Researcher: A tryptophan in a loop stands out at this largely helical site. The target is a Flavobacteriales protein, the Activator of Hsp90 ATPase homologue 1/2-like C-terminal domain-containing protein, and our sequence may be just one domain of it.

Target sequence: MESFEIQFTFIAPASTVFENYLDSEKHSMMTGGEAEISPNQGEGFTAWDGYIEGVNIEIVSGEYIKQEWRTSEFSSTDEDSVLELIFRSDEKGNCLLTLKHSNIPDGQGENYKKGWYDHYFHPMEAFYNSNG

Starting minibinder: SEEVKEALKEAKEEAKELIKEMKENGIAALAVNAILETEKGEKLIIGIPIYVEDGKIVLWMNIIYKKPDYKFSVNKKVSEEQFEKLMDEVIEEL

The two are predicted to dock like this:
């Protein structure tokens, strides 16, 4: 199993970045793939037109998201991976997002890391620069 | 519908204006974003991040259009030159 931890800073309040990540329309608009997600602990979600799916395991409002997370590239015997998002305010009042992704099937980690930058961090950066 | 086409046309023009602003002010990333729901049950989501890759403007066109029993989407990375043509094709399609 593989894991990684990456960070990105958005020009927006941490609470805003948190709320928009768990909002189906904002998540869809920022990433370009349809998402169905809620802020409710225990509920399932989908993202990127159903390529990504999982369950909200732990939600601390404005601060933390933990999810079981998988894609259609996981085998039927693979356990769900674990995604953790930590939202902190930096000294400028911007959002420092820490993303920890663990229990990833062997050979898939680099693709997901690149995907987080290409499909999430950079599009979200562009979104907040225009709307932050 | 005409509402959907007009929203797409507005997004196209906004993207051109943002590109100009980015070039003039040295801005590395901006985006065009819009959501429209019509009374006829159409839903349009537009997300077009614009950024600089290797000194060139790149756009990631993300358009989701839905109505009962129909869905159309585009998720495509394009150059500045390609953007206008592809957007015009989307407008014609919808």
């Amino acid at each position: 199993m593989e894991s990684f931890e990456i960070q990105f800073t958005f020009i927006a309040p941490a609470s805003t970045v948190f709320e928009n990540y768990l909002d189906s329309e904002k998540h869809s608009m920022m990433t370009g793939g349809e998402a169905e997600i809620s802020p409710n602990q225990g509920e399932g979600f989908t993202a990127w037109d159903g390529y990504i799916e999982g369950v909200n395991i732990e939600i601390v409002s404005g601060e933390y998201i933990k999810q079981e997370w998988r894609t259609s590239e996981f085998s039927s015997t693979d356990e769900d991976s674990v995604l953790e998002l930590i939202f902190r305010s930096d000294e400028k009042g911007n959002c420092l997002l820490t993303l920890k992704h663990s229990n990833i099937p062997d050979g898939q980690g680099e693709n997901y890391k690149k995907g987080w930058y290409d499909h999430y961090f950079h599009p979200m950066e562009a979104f907040y620069n225009s709307n932050g | 519908s005409e509402e959907v086409k007009e929203a797409l046309k507005e997004a196209k023009e906004e993207a051109k204006e943002l590109i100009k602003e980015m070039k003039e002010n040295g801005i590395a990333a901006l985006a065009v974003n819009a959501i429209l729901e019509t009374e006829k049950g159409e839903k349009l989501i537009i997300g077009i991040p614009i950024y600089v890759e290797d000194g060139k403007i790149v756009l990631w066109m993300n358009i989701i259009y839905k109505k009962p029993d129909y869905k159309f989407s585009v998720n495509k990375k394009v150059s500045e030159e390609q953007f206008e043509k592809l957007m015009d094709e989307v407008i014609e399609e919808l």

Modeller: That tryptophan is the target's Trp48, and the binder faces the site with its strands. All structures and binding effects here are computed, not measured. Each design makes one swap in the binder and is compared with the baseline, the best design so far.

Researcher: Take N33M. In the binder's first strand, Asn33 lies against the target's Met29 and Phe127.

Modeller: The design ranks about the same, so the baseline stays. Methionine meets the same partners, which suggests that this hydrophobic spot accepts a flexible nonpolar chain but gains little from it.

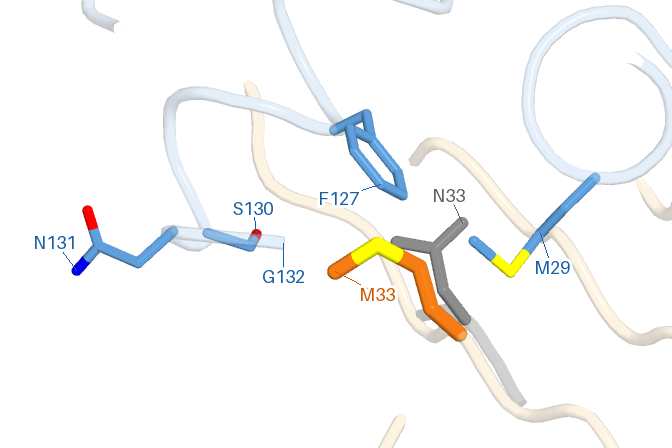
N33M beside target Met29 and Phe127, with the old side chain gray, the new one orange and target residues blue. These views use one predicted model apiece and draw its polar contacts as dashes; only those that persist from model to model count as bonds in the text.

Researcher: What about A31S? On the same strand, Ala31 touches target Ala126, and its backbone hydrogen-bonds to target Ser130.

Modeller: It is predicted to strengthen binding and joins the baseline. Serine keeps the same contacts, so they don't explain the gain. A small hydroxyl may suit the polar groups along the target helix.

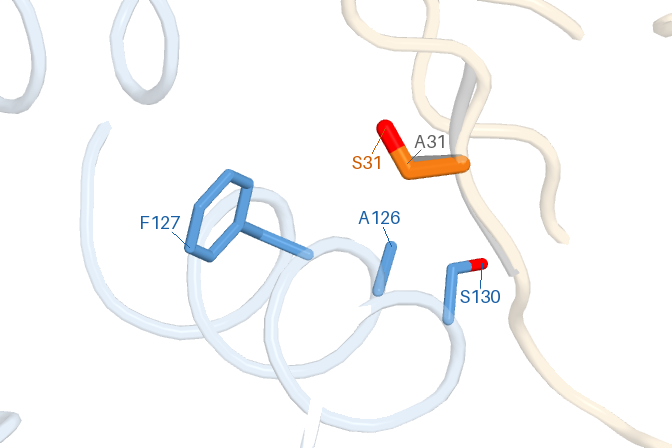
A31S with target Ala126, Phe127 and Ser130.

Researcher: In the second strand, binder Pro49 rests on target Pro123. How does P49Y fare?

Modeller: It ranks worse. Tyrosine reaches target His122 and Ala126 as well as Pro123, but the binder's Tyr51 loses its contact with His122. The new ring may be displacing a useful neighbour.

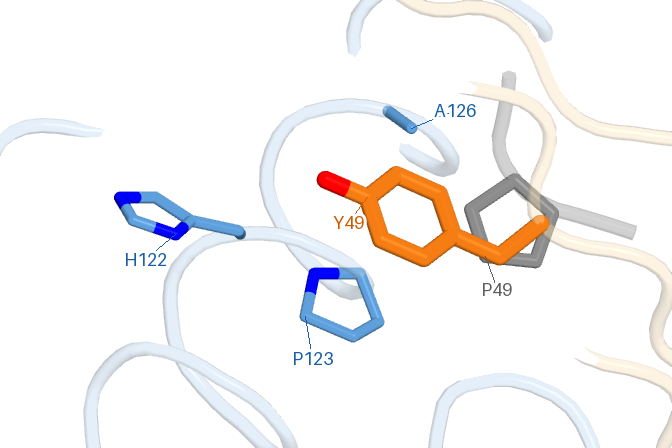
P49Y with target His122, Pro123 and Ala126.

Researcher: And L30K? The first strand's Leu30 sits against target Asn129 and Ser130.

Modeller: The modelled interaction gets weaker. Lysine still touches Ser130 and hydrogen-bonds to the backbone of Asn129, but that apparently doesn't make up for leucine's nonpolar cover over the helix.

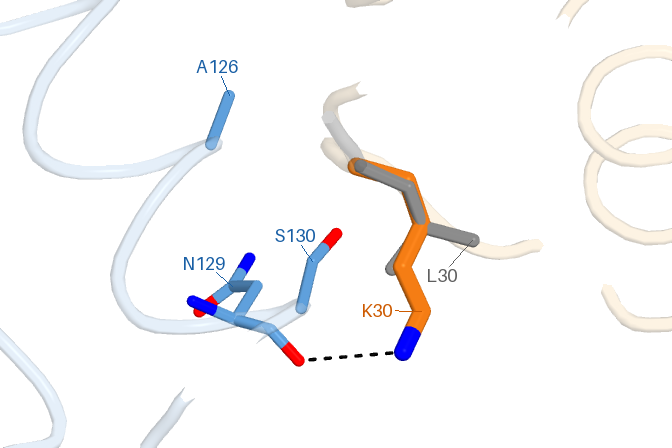
L30K beside target Asn129 and Ser130.

Researcher: Y51K changes the second-strand tyrosine that leans on target His122 in this baseline.

Modeller: That swap is predicted to weaken binding. Lysine only grazes His122. A broad aromatic ring probably offers the histidine a better surface than a thin, mobile chain does.

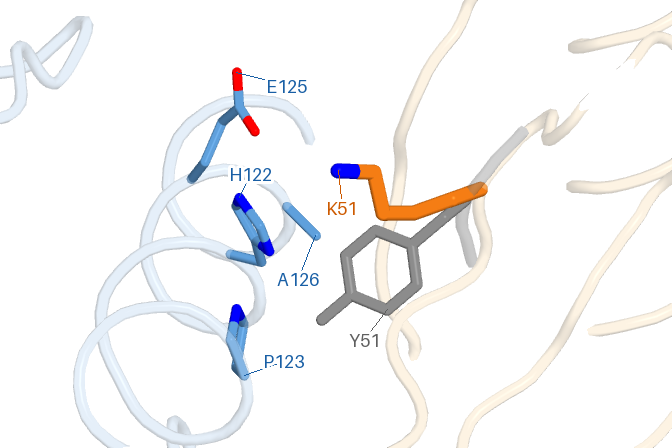
Y51K with target His122, Pro123 and Glu125.

Researcher: What does A29G do? Binder Ala29, in the first strand, touches target Ala126 and makes a backbone hydrogen bond to target Asn129.

Modeller: It ranks far worse. The hydrogen bond survives, but the contact with Ala126 goes with the methyl group. That close fit seems important, and glycine may also loosen the strand.

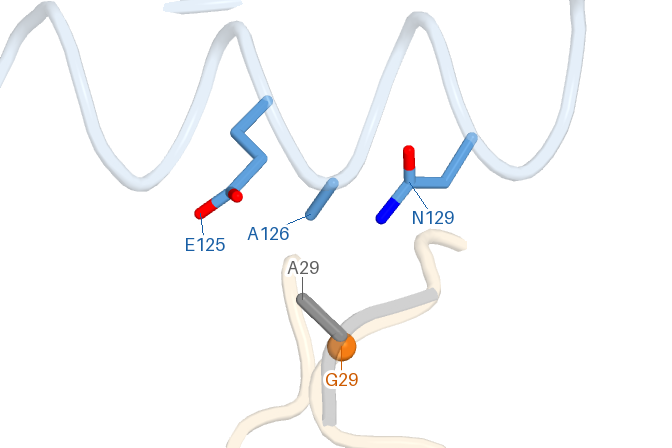
A29G next to target Ala126 and Asn129.

Researcher: Consider N33H. Besides touching target Met29 and Phe127, binder Asn33 now hydrogen-bonds to target Asn131.

Modeller: The modelled interaction gets much weaker. Histidine keeps Met29 and Phe127 but drops the hydrogen bond, and binder Tyr51 comes off target His122. Since methionine is tolerated here, the rigid ring is a likelier culprit than loss of the amide alone.

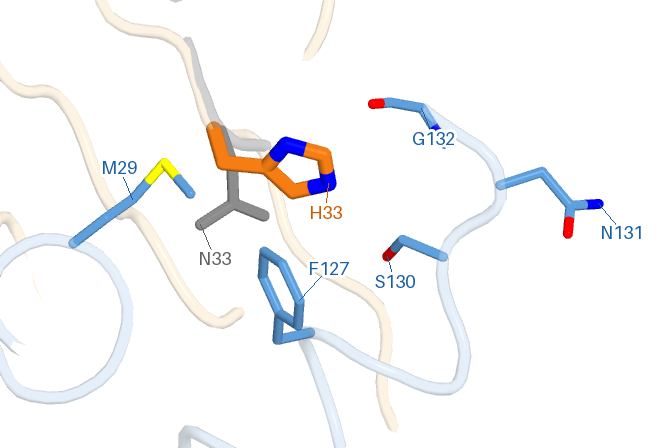
N33H among target Met29, Phe127 and Asn131.

Researcher: In the third strand, Ile64 lies on the target's loop residues Gly33 and Glu34. What happens with I64L?

Modeller: The design ranks better and becomes the baseline. Leucine only brushes target Gly32, Glu34 and Asp49, but other contacts rearrange. Binder Lys43 switches its salt bridge from target Glu25 to Glu34, and binder Glu37 no longer sits near the like charge of Glu25. Binder Asn33 hydrogen-bonds to the backbone of target Met29, while binder Ile45 trades Met29 for Gly32. The benefit therefore looks indirect.

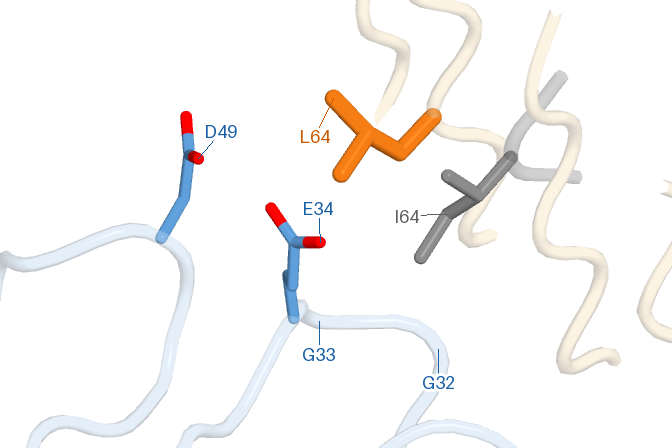
I64L by target Gly32, Gly33, Glu34 and Asp49.

Researcher: With Leu64 in place, how about P49F? Binder Pro49 still rests on target Pro123.

Modeller: Binding is predicted to strengthen, and the swap is carried forward. Phenylalanine spans target Met30, Thr31 and Pro123. Binder Tyr51 gains contact with target His122 and a hydrogen bond to its backbone, and binder Asn62 bonds to the backbone of Thr31. The ring plausibly fills a nonpolar space between helices. Tyrosine's hydroxyl may not suit that space, but its baseline differs, so the comparison is imperfect.

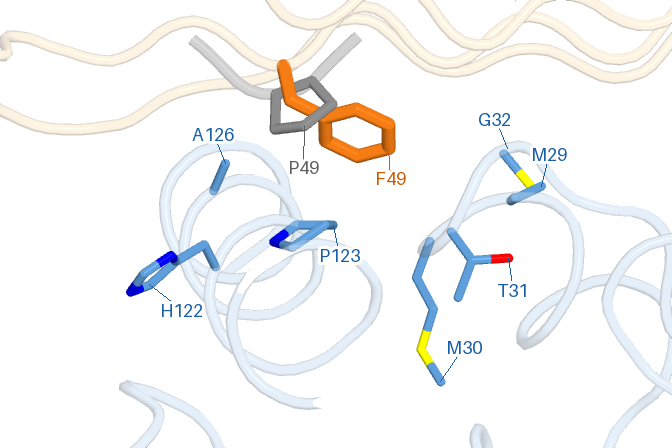
P49F with target Met30, Thr31 and Pro123.

Researcher: W60N replaces the third-strand tryptophan lying against target His119.

Modeller: This one ranks worse. Asparagine hydrogen-bonds to the backbone of target Asp118, but the His119 contact disappears, as does binder Tyr51's hold on target His122. A small amide seems a poor substitute for a broad ring beside these histidines.

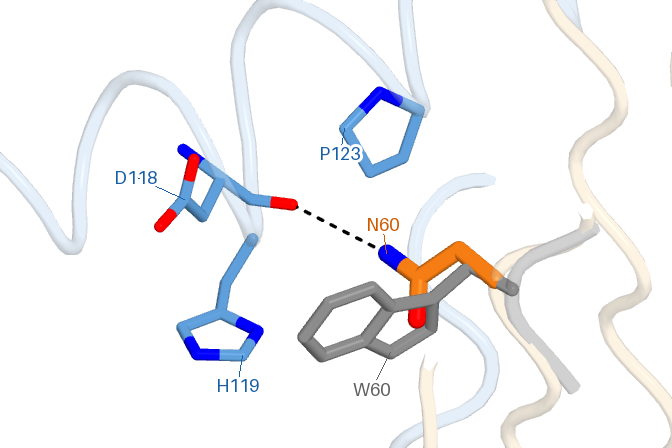
W60N near target Asp118 and His119.

Researcher: In the fourth strand, Lys71 forms a salt bridge with target Asp49. What comes of K71R?

Modeller: The modelled interaction weakens. Arginine pairs with both Asp49 and target Glu34, but binder Lys43 loses Glu34, and binder Asn33 loses its bond to the backbone of target Met29. Arginine may be competing for a carboxylate that already has a partner.

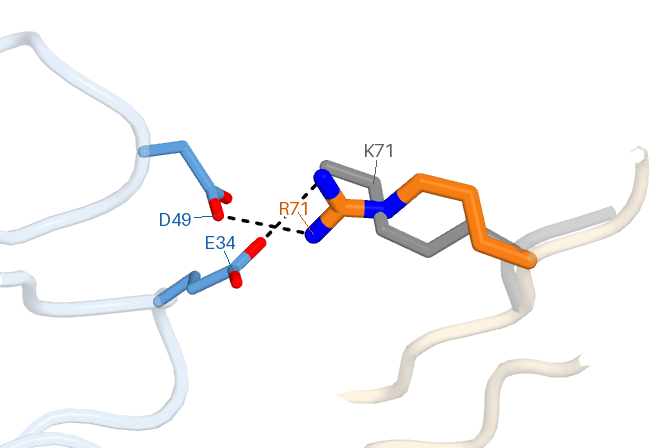
K71R with target Glu34 and Asp49, the old binder laid onto the new pose.

Researcher: And S31D? By this baseline, binder Ser31 touches target Ala126 and hydrogen-bonds to its backbone, while keeping its own backbone bond to target Ser130.

Modeller: It ranks far worse. The binder cannot be placed reliably, so there are no new contacts to interpret. Aspartate probably brings too much bulk and charge to a spot so near the helix backbone.

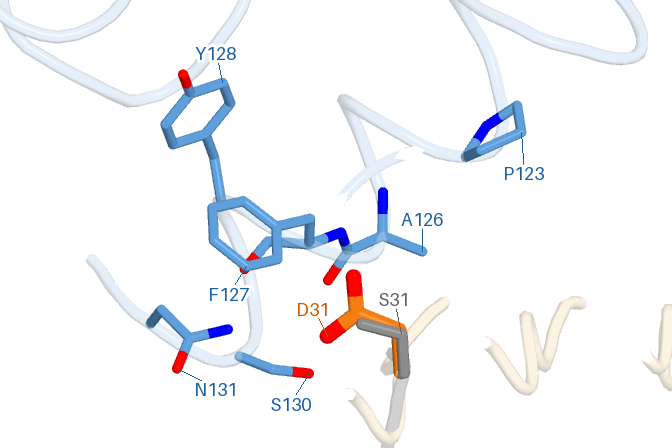
S31D laid onto the earlier design's pose, beside target Ala126, Phe127 and Ser130.

Researcher: What about K43Y? In the second strand, Lys43 lies along target Glu34 and forms a salt bridge with it.

Modeller: It is predicted to weaken binding greatly. Tyrosine turns to target Glu25, touching it and hydrogen-bonding to it, and the binder shifts. Binder Ala29 loses target Ala126 and Asn129, and binder Leu30 also leaves Asn129. The charge pair may help hold the whole binder in register.

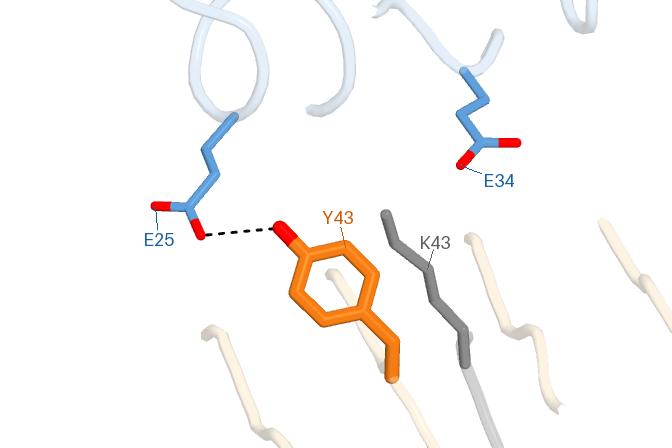
K43Y with target Glu25 and Glu34.

Researcher: K43V puts a small, branched side chain in place of that same lysine against target Glu34.

Modeller: The design ranks much worse, and no dependable binding arrangement emerges. Valine has neither the reach nor the charge to pair with Glu34, which is a likely reason.

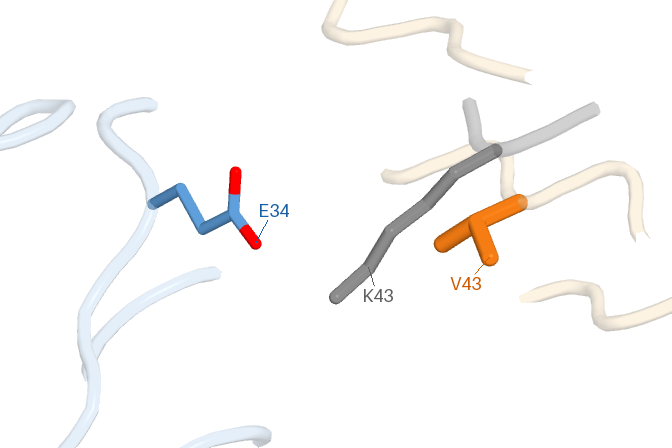
K43V and target Glu34.

Researcher: How does L30V fare? Binder Leu30 still covers target Asn129 and Ser130.

Modeller: The modelled interaction gets far weaker. Valine makes only glancing contact with target Ala126 and Ser130. Taken with the lysine result, this suggests the position needs both leucine's reach and its nonpolar tip.

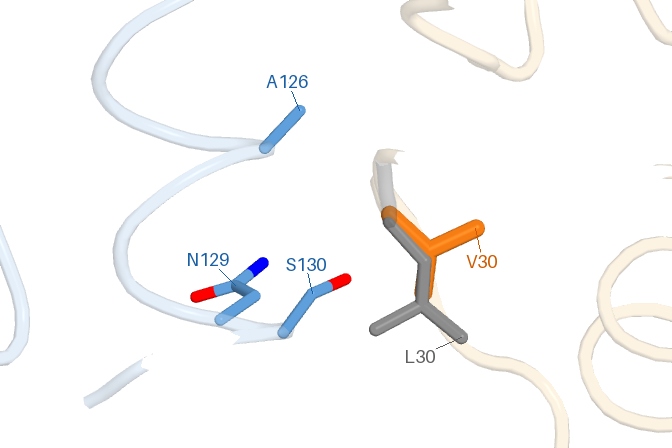
L30V beside target Ala126, Asn129 and Ser130.

Researcher: What of N33H on this baseline? Binder Asn33 now hydrogen-bonds to the backbone of target Met29 while touching Met29 and Phe127.

Modeller: Again it ranks far worse. Histidine touches both residues but lacks the hydrogen bond, and the binder moves. Its Lys43 and Ile45 lose close contact with target Glu34, and Ile45 also leaves target Gly32. The ring appears to fit poorly in either background.

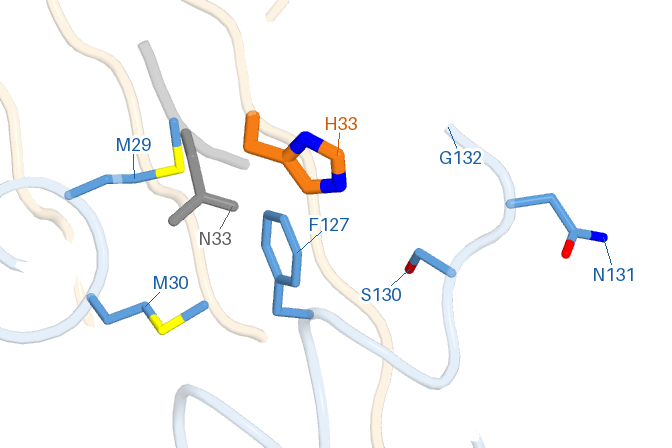
N33H with target Met29, Met30 and Phe127.

Researcher: S31E lengthens the side chain where binder Ser31 meets target Ala126 and Ser130.

Modeller: Predicted binding weakens sharply. Glutamate finds a hydrogen bond to target Asn131, but the original contacts vanish and the binder slides, pulling its Ala29 and Leu30 off target Asn129. As with aspartate, an acidic group seems hard to accommodate where alanine and serine fit.

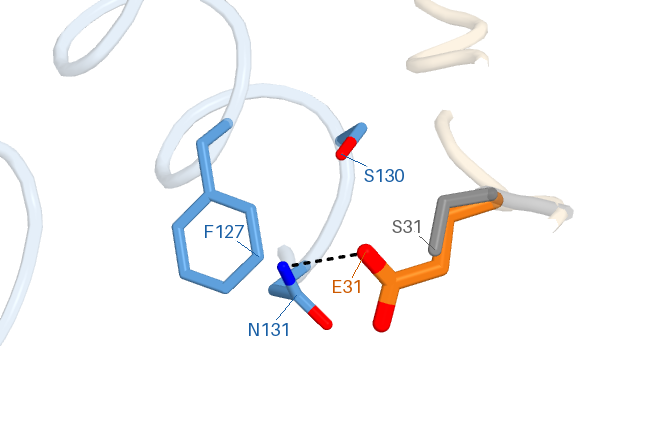
S31E with target Phe127, Ser130 and Asn131, the old binder laid onto the new pose.

Researcher: Farther along the first strand, Ile35 rests on target Glu25 and Met29. What does I35S do?

Modeller: It ranks much worse. Serine stays by Glu25 and hydrogen-bonds to it, but gives up Met29, and binder Lys43 loses its salt bridge to target Glu34. Nonpolar bulk against the methionine is probably worth more than the new bond.

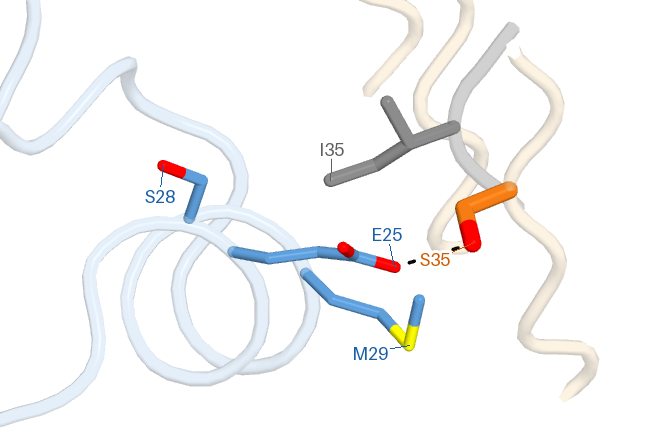
I35S beside target Glu25, Ser28 and Met29.

Researcher: And K43D, which reverses the charge of the binder lysine paired with target Glu34?

Modeller: The modelled interaction becomes far weaker. Aspartate makes no lasting contact with the target. Binder Lys66 and Lys71 lose their salt bridges to target Asp49, and binder Tyr51 loses its hydrogen bond to target His122. Repulsion from the acidic loop may add to the cost of removing the lysine.

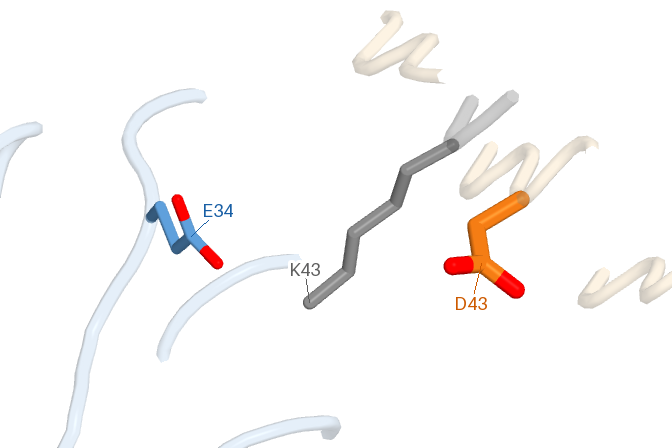
K43D and target Glu34.

Researcher: Which design comes out best overall?

Modeller: The one carrying A31S/P49F/I64L. It ranks far better than the start, and its interface is predicted with confidence.

Final sequence: SEEVKEALKEAKEEAKELIKEMKENGIAALSVNAILETEKGEKLIIGIFIYVEDGKIVLWMNILYKKPDYKFSVNKKVSEEQFEKLMDEVIEEL

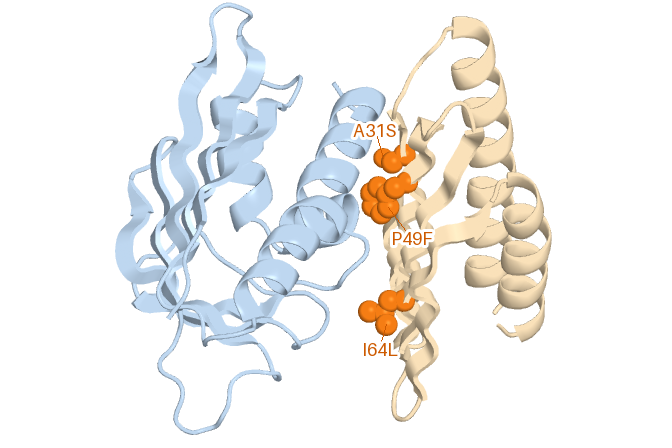
The whole final complex, with the target pale blue, the binder pale orange and the side chains that differ from the start as orange spheres.

Researcher: So what does this target want from a binder?

Modeller: The predictions favor a first strand fitted closely to the target helix carrying Ala126, Asn129 and Ser130. On the binder, that means alanine at 29, leucine at 30 and a small serine at 31. Binder Asn33 sits against target Met29 and Phe127, with methionine tolerated in the starting design, and binder Ile35 adds nonpolar cover for Met29.

They also favor aromatic rings on the binder: Phe49 against target Met30, Thr31 and Pro123, Tyr51 against His122, and Trp60 against His119. The target's acidic loop residues suit lysines, with binder Lys43 pairing with Glu34, Lys71 with Asp49, and Lys66 with both. Leucine is preferred to isoleucine at binder position 64, apparently for how it lets other contacts settle.

The predictions argue against shrinking binder positions 29, 30, 35 or 60, and against lysine at 30 or 51, acids at 31, histidine at 33, tyrosine at 49 in the background tried, arginine at 71, and replacing Lys43. Here, a new hydrogen bond or salt bridge tends not to pay when it costs a close fit or an existing charge pair.